Substitutions in a minibinder against RNA polymerase subunit Rpo11

The target was DNA-directed RNA polymerase subunit Rpo11 from a Thermoproteota archaeon.

Target sequence: MEIIVKERTENSLLLTFKGIDLGFLYLLARELLENKNVTNAWARKPHFLIDEVEFFIATKEEDPLKIIDEKIKEIQNKFLKLKKDIEKIAKI

Starting binder sequence: DDDDLIEEFEEIAKEMASALKEILENGSEEAVKELLKKMDEAQEIIKNKDLPVLVRLHMMLFLFETMADAKGDDDKEEKYKFLAEFFKNN

This is the structural model for those sequences.
Amino acid sequence: MEIIVKERTENSLLLTFKGIDLGFLYLLARELLENKNVTNAWARKPHFLIDEVEFFIATKEEDPLKIIDEKIKEIQNKFLKLKKDIEKIAKI
Amino acid sequence: DDDDLIEEFEEIAKEMASALKEILENGSEEAVKELLKKMDEAQEIIKNKDLPVLVRLHMMLFLFETMADAKGDDDKEEKYKFLAEFFKNN
Repeated sequence: MEIIVKERTENSLLLTFKGIDLGFLYLLARELLENKNVTNAWARKPHFLIDEVEFFIATKEEDPLKIIDEKIKEIQNKFLKLKKDIEKIAKI
Repeated sequence: DDDDLIEEFEEIAKEMASALKEILENGSEEAVKELLKKMDEAQEIIKNKDLPVLVRLHMMLFLFETMADAKGDDDKEEKYKFLAEFFKNN
């Protein structure tokens, strides 16, 4: 998987992904839209035969990378909770 | 080098996926221990505050895609359910 920054402003970020399914980035965009600072987010595949997905996020005031970082930290916390739940089931 | 750390993380993610598949197919206690060990290794890499946001995004997306493939195989609905669990707000 590869991530390339195509365009970045103070309040927007356009990324190109290679090696990831479009559906995963659709889910990410929809979850980011629930953040009240996110004004727009979408993913699209410019050509169905090319391994390339474009991903866009726009915000009111915050840096889009900060919004992504917050989402990553939230996901990391869920990952830690899953590990603890597995430990309990395995009685380790 | 961030590329070397990404490759290390991707290998850990593949080992986690293999362990998950073994758990689902055979219920292996050894595979559960291996999964937990690899989850710890992955977490230690991702906790690194010096990693750029997009590098950590790469790592997390690769991990969850790889784990979802192991859980759902070619069943897209199951893969999206798995990912939705981690992407949803509470």

All structures and effects on binding were computed predictions, not measurements.

Round 1. L83I/K88E altered a leucine in binder helix 4 that lay against target F24 and L27, and a loop lysine with a backbone hydrogen bond to target K78. With the binder so modified, predicted affinity held steady, and the starting design remained the reference, the best design so far. Isoleucine kept both hydrophobic contacts, while the glutamate found no stable partner, suggesting that the backbone bond was dispensable.

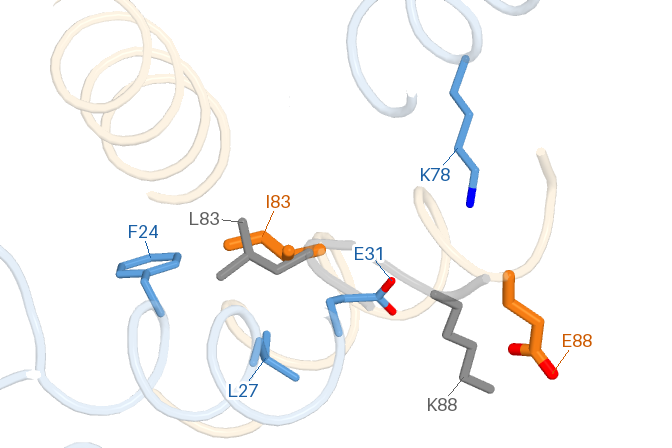
L83I/K88E near target F24, L27, E31 and K78, with old side chains in gray, new ones in orange and target residues in blue. Only one of the repeated predictions is pictured each time, with dashes for its possible hydrogen bonds; some don't hold up in repeat predictions, and the text doesn't count them.

Round 2. M39L/Q43L changed binder helix 2, where the methionine contacted target F79, L82, K83 and I86, and the glutamine contacted target F79. Given this pair, the binder was expected to bind no differently, and it was set aside. Binder L39 reached only target F79 and K83, while binder L43 touched target Q76 and F79. Small losses and gains in packing may have cancelled.

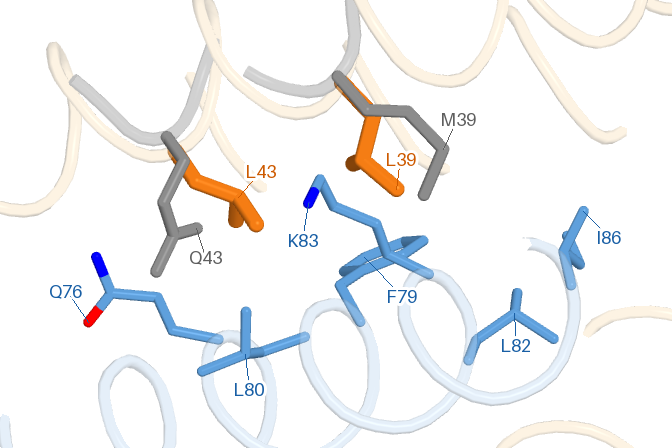
M39L/Q43L with target Q76, F79, L82, K83 and I86.

Round 3. E85M/F87Y replaced two helix 4 residues: a glutamate that grazed target K78, and a phenylalanine seated among target L27, L28, E31 and I75. According to the prediction, the variant bound much like the reference, which was retained. Tyrosine preserved the ring's contacts and added a hydrogen bond to the backbone of target F24, apparently to little net effect. The methionine stayed peripheral.

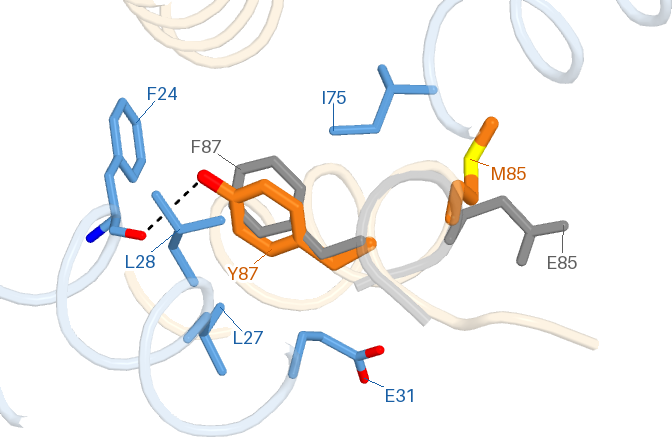
E85M/F87Y with target F24, L27, L28, E31 and I75.

Round 4. M39Q/L83K put polar side chains in place of the methionine facing target F79, L82, K83 and I86 and the leucine facing target F24 and L27. The pair rendered the binder less potent in the model and was dropped. The glutamine hydrogen-bonded to the backbone of target F79 but packed only against target K83. The new lysine formed a salt bridge with target D21 and left target L27. These polar bonds probably did not repay the lost hydrophobic packing, although neither substitution was tested alone.

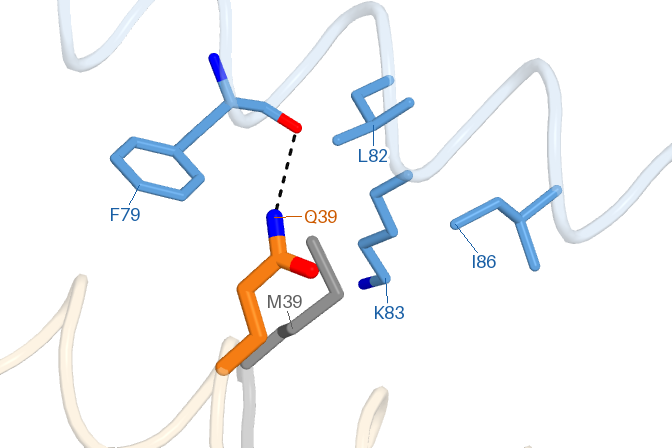
M39Q with target F79, L82, K83 and I86.

Round 5. K49E reversed the charge of a binder loop residue that had no lasting contact with the target. It was expected to leave binding as it was, and was not kept. The glutamate formed a salt bridge with target K73, but such pairs often yield little where water competes for both charges, which may have applied here.

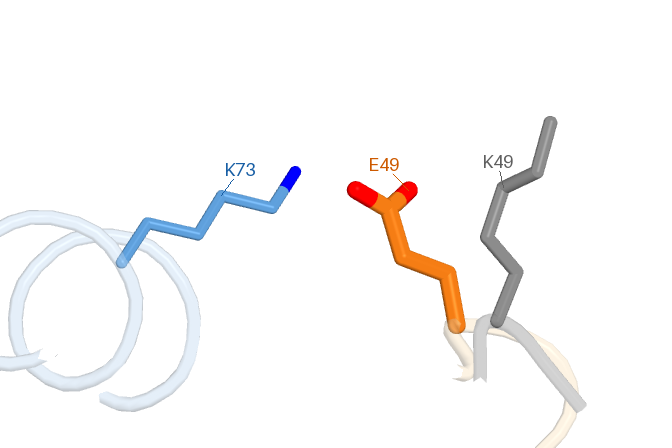
K49E with target K73.

Round 6. H58L replaced a helix 3 histidine that touched target M1 and I3 and hydrogen-bonded to the backbone of that methionine. Through this change, modelled affinity stayed about level, and the reference stood. Leucine extended the packing to target E2, F17 and I20 but could not make the hydrogen bond, and binder L57 and L61 lost contact with target I3 and M1, respectively. The exchange appeared roughly even.

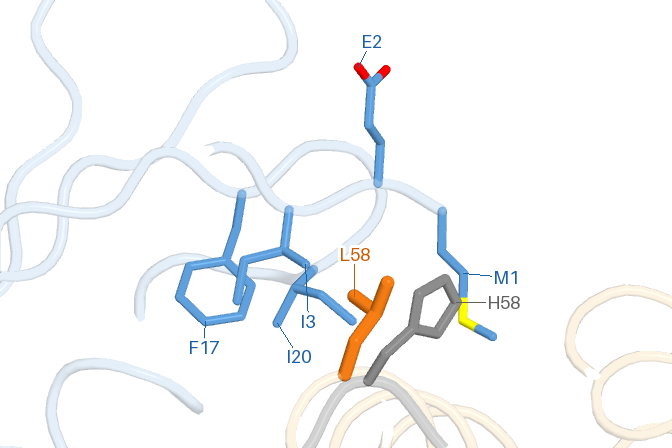
H58L with target M1, E2, I3, F17 and I20.

Round 7. R56Y/E85A removed a helix 3 arginine that formed a salt bridge with target D69 and leaned on target I72, along with the glutamate near target K78. With these substitutions the binder was predicted to bind about as before, so neither was adopted. Tyrosine still covered target I72, and the alanine made a backbone hydrogen bond to target K78. The salt bridge therefore seemed inessential, at least in this pairing.

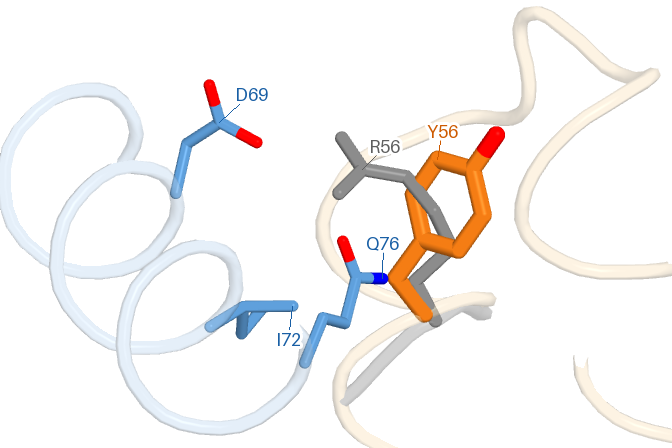
R56Y with target D69, I72 and Q76.

Round 8. M60I introduced a branched side chain in helix 3, where the methionine had rested on target I75. The prediction placed the variant level with the reference, which was unchanged. Isoleucine touched both target I72 and I75, suggesting that either hydrophobic residue could cover this patch adequately.

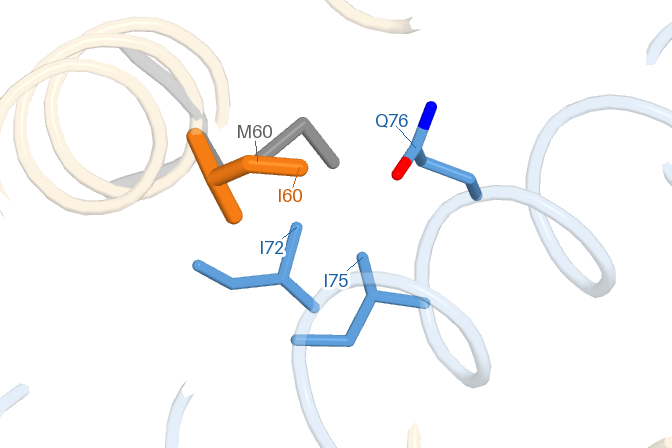
M60I with target I72, I75 and Q76.

Round 9. V53G/F64H changed two helix 3 residues, a valine set against target L65, I68 and D69 and a phenylalanine against target I75. The pair made the binder far less potent in the prediction and was discarded. The binder could not be placed reliably on the target, so no new contacts could be read. Glycine removes a packing side chain and tends to destabilize helices, while histidine is more polar than phenylalanine; either or both could have been responsible.

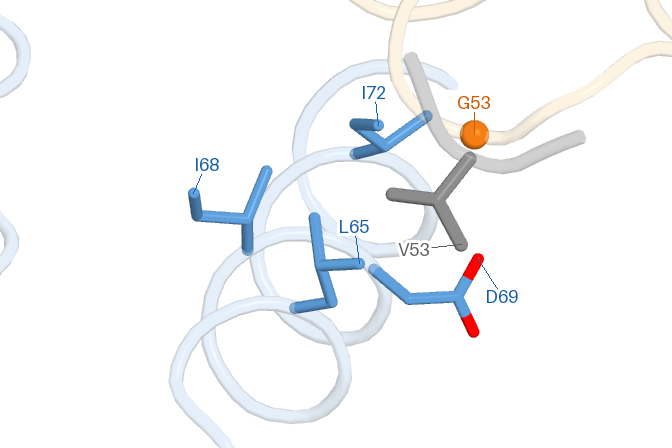
V53G with target L65, I68, D69 and I72.

Round 10. L57I/L61E altered two helix 3 leucines, the first contacting target I3, I68 and I72 and the second target M1, F17 and I20. The pair was expected to weaken binding greatly and was rejected. Isoleucine retained similar hydrophobic packing. The glutamate left target M1 and F17, lay against target I20 and F24, and bonded to the backbone of target D21, while binder Y80 lost its hydrogen bond to that aspartate. A negative charge in a hydrophobic site beside an acidic residue was the likelier cause, though it was not isolated.

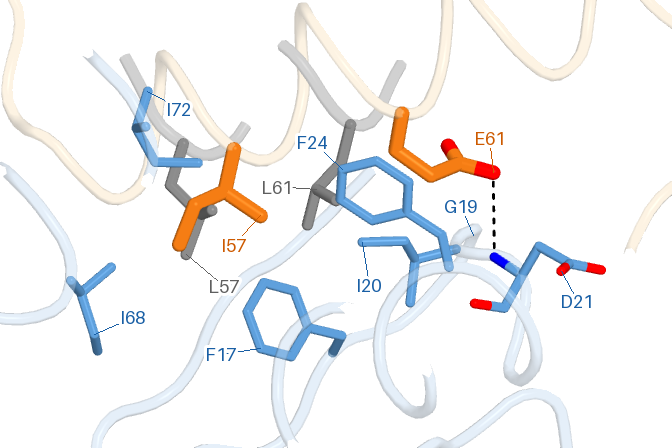
L57I/L61E with target F17, I20, D21, F24, I68 and I72.

Round 11. E65S/N89S replaced a helix 3 glutamate that touched target I20, F24 and the D21 backbone, and a loop asparagine with a backbone hydrogen bond to target E31. With this modification predicted affinity rose, and the variant became the reference. Binder S65 kept contact with target F24, while binder S89 kept the backbone bond and gained a hydrogen bond to target K71. The benefit could have come from that bond, from removing a negative charge near target D21, or from both.

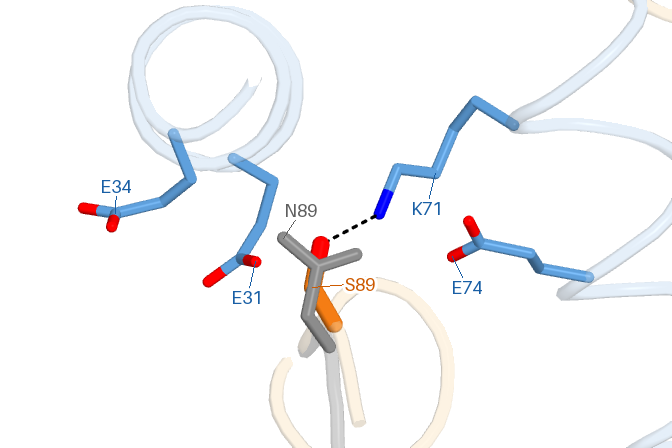
N89S with target E31, E34, K71 and E74.

Round 12. L83M exchanged the helix 4 leucine lying on target F24 and L27 for an unbranched, more flexible side chain. Given this substitution, the binder was predicted to bind better, and it joined the two serines in the new reference. Methionine contacted only target F24, which binder K79 now also touched. A more comfortable fit against the aromatic ring was possible, but the contacts did not clearly explain the gain.

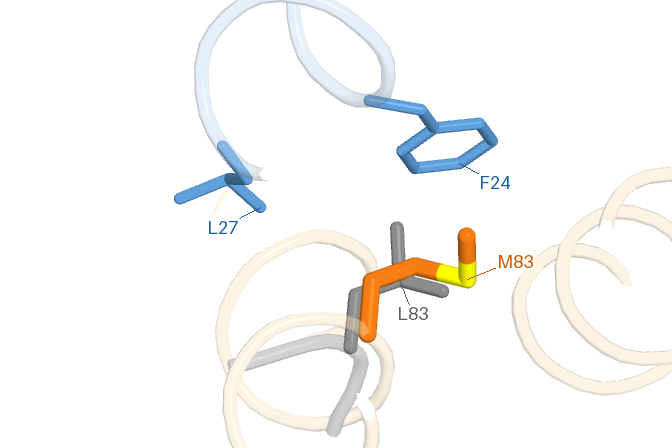
L83M with target F24 and L27.

Round 13. L61P/K88Y changed the helix 3 leucine facing target M1, F17 and I20, and the loop lysine bonded through the backbone to target K78. According to the prediction, the variant bound far worse than the reference, and it was dropped. Proline touched only target I20 and F24, binder L57 lost target I3 and I68, and binder H58 lost its bond to target M1. The tyrosine merely skimmed the surface. Since position 88 had accepted glutamate in round 1, distortion of helix 3 by proline was the more plausible cause.

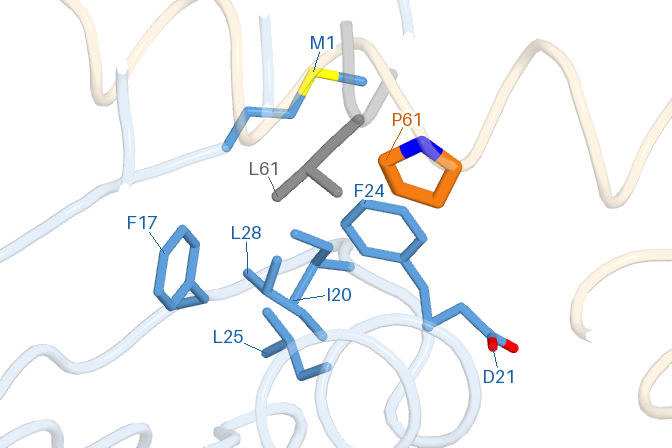
L61P with target M1, F17, I20, D21, F24 and L28.

Round 14. E10H/Y80M replaced a helix 1 glutamate in marginal contact with target M1, and a helix 4 tyrosine that hydrogen-bonded to target D21 and lay over target G23 and F24. The pair lowered the binder's modelled potency and was not kept. Histidine made no persistent contact. Methionine packed against target G23, F24 and L27 but lacked the hydroxyl for the hydrogen bond, a plausible source of the loss that this pairing could not confirm.

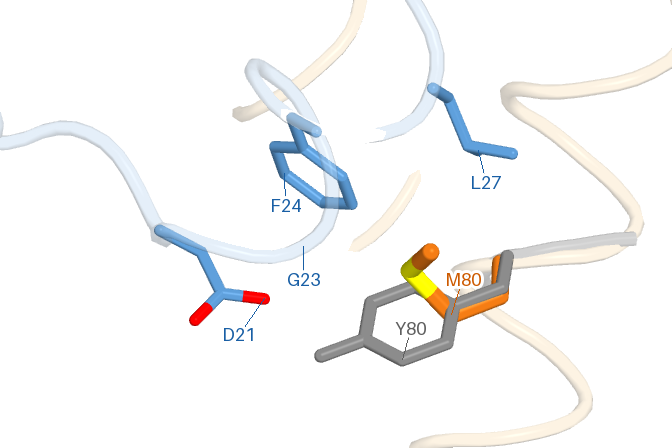
Y80M with target D21, G23, F24 and L27.

Round 15. E10Q/D40N neutralized the same helix 1 glutamate and a helix 2 aspartate that formed a salt bridge with target K83. Binding was expected to stay as it was, and the reference was retained. Glutamine had no steady partner, while asparagine held target K83 through a hydrogen bond, which apparently served about as well as the charge pair.

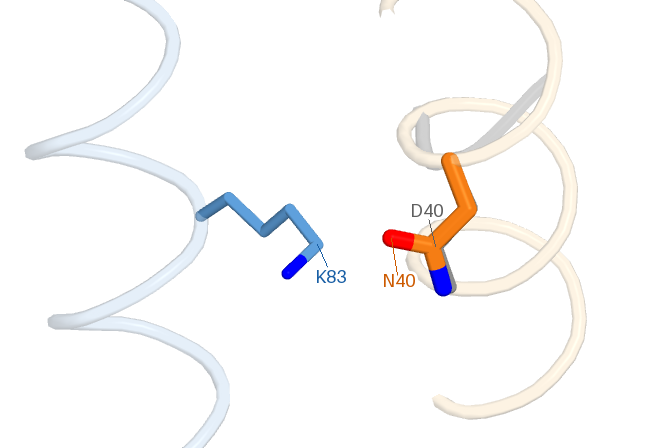
D40N with target K83.

Round 16. L63F/K88R enlarged a helix 3 leucine touching target F79 and the loop lysine with its backbone bond to target K78. After this modification computed affinity held steady, and neither substitution was carried forward. Phenylalanine still met target F79, whereas arginine only brushed target K78. The larger ring seemed to offer little beyond what leucine already supplied.

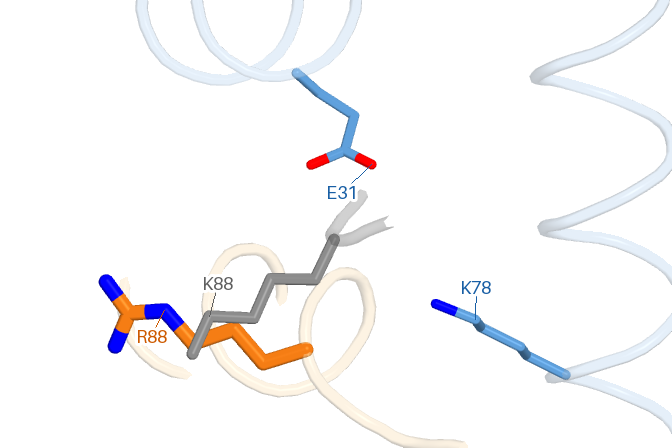
K88R with target E31 and K78.

Round 17. F64V/F87L replaced two binder phenylalanines with smaller aliphatic residues. The first, in helix 3, had contacted target I75 and F79, and the second, in helix 4, target L27, L28 and I75. Given both, the binder was predicted to bind better, and the variant became the reference. Valine lay between target F24 and F79, leucine kept the old contacts and added target F24, and binder L61 also reached that ring. Less bulk may have let the helices settle more closely around it, although the separate contributions were unresolved.

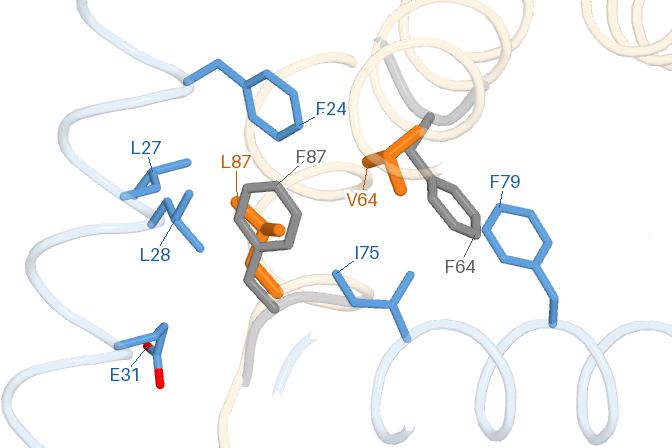
F64V/F87L with target F24, L27, L28, E31, I75 and F79.

The best design overall came from round 17 and carried F64V/E65S/L83M/F87L/N89S. It was predicted to bind far better than the starting design, with a confidently modelled interface.

Final binder sequence: DDDDLIEEFEEIAKEMASALKEILENGSEEAVKELLKKMDEAQEIIKNKDLPVLVRLHMMLFLVSTMADAKGDDDKEEKYKFMAEFLKSN

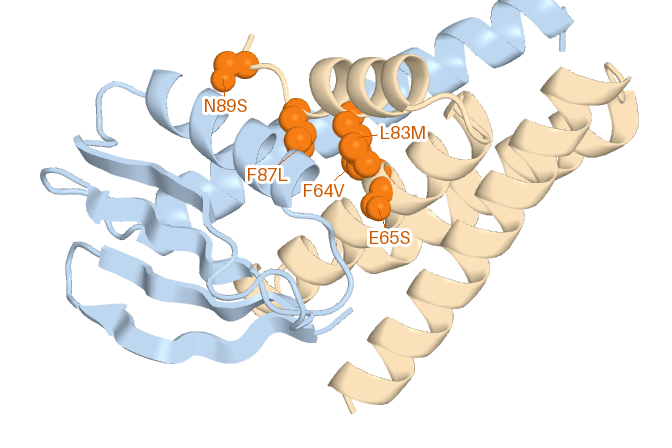
The final complex, with the target in pale blue, the binder in pale orange and side chains that differ from the start as orange spheres.

The predictions favored a largely hydrophobic face centered on binder helix 3. Binder V53, L54, L57 and L61 covered the surface formed by target I3, L15, F17, I20, L65, I68 and I72, while binder L36, M39, M60 and L63 covered the target helix from I75 to I86. Around target F24, the preferred combination was aliphatic: leucine at binder position 61, valine at 64, methionine at 83 and leucine at 87. Of the retained substitutions, only L83M was tested alone.

Among polar residues, the predictions favored keeping binder Y80 for its hydrogen bond to target D21, and pairing a small, neutral serine at binder position 65 with another at 89, near target E31 and K71. Adding or removing salt bridges at binder positions 40, 49 and 56 made little predicted difference. The changes to avoid, each seen only as part of a pair, were charge or proline at binder position 61, glycine at 53 with histidine at 64, polar residues at 39 and 83, and loss of the tyrosine at 80.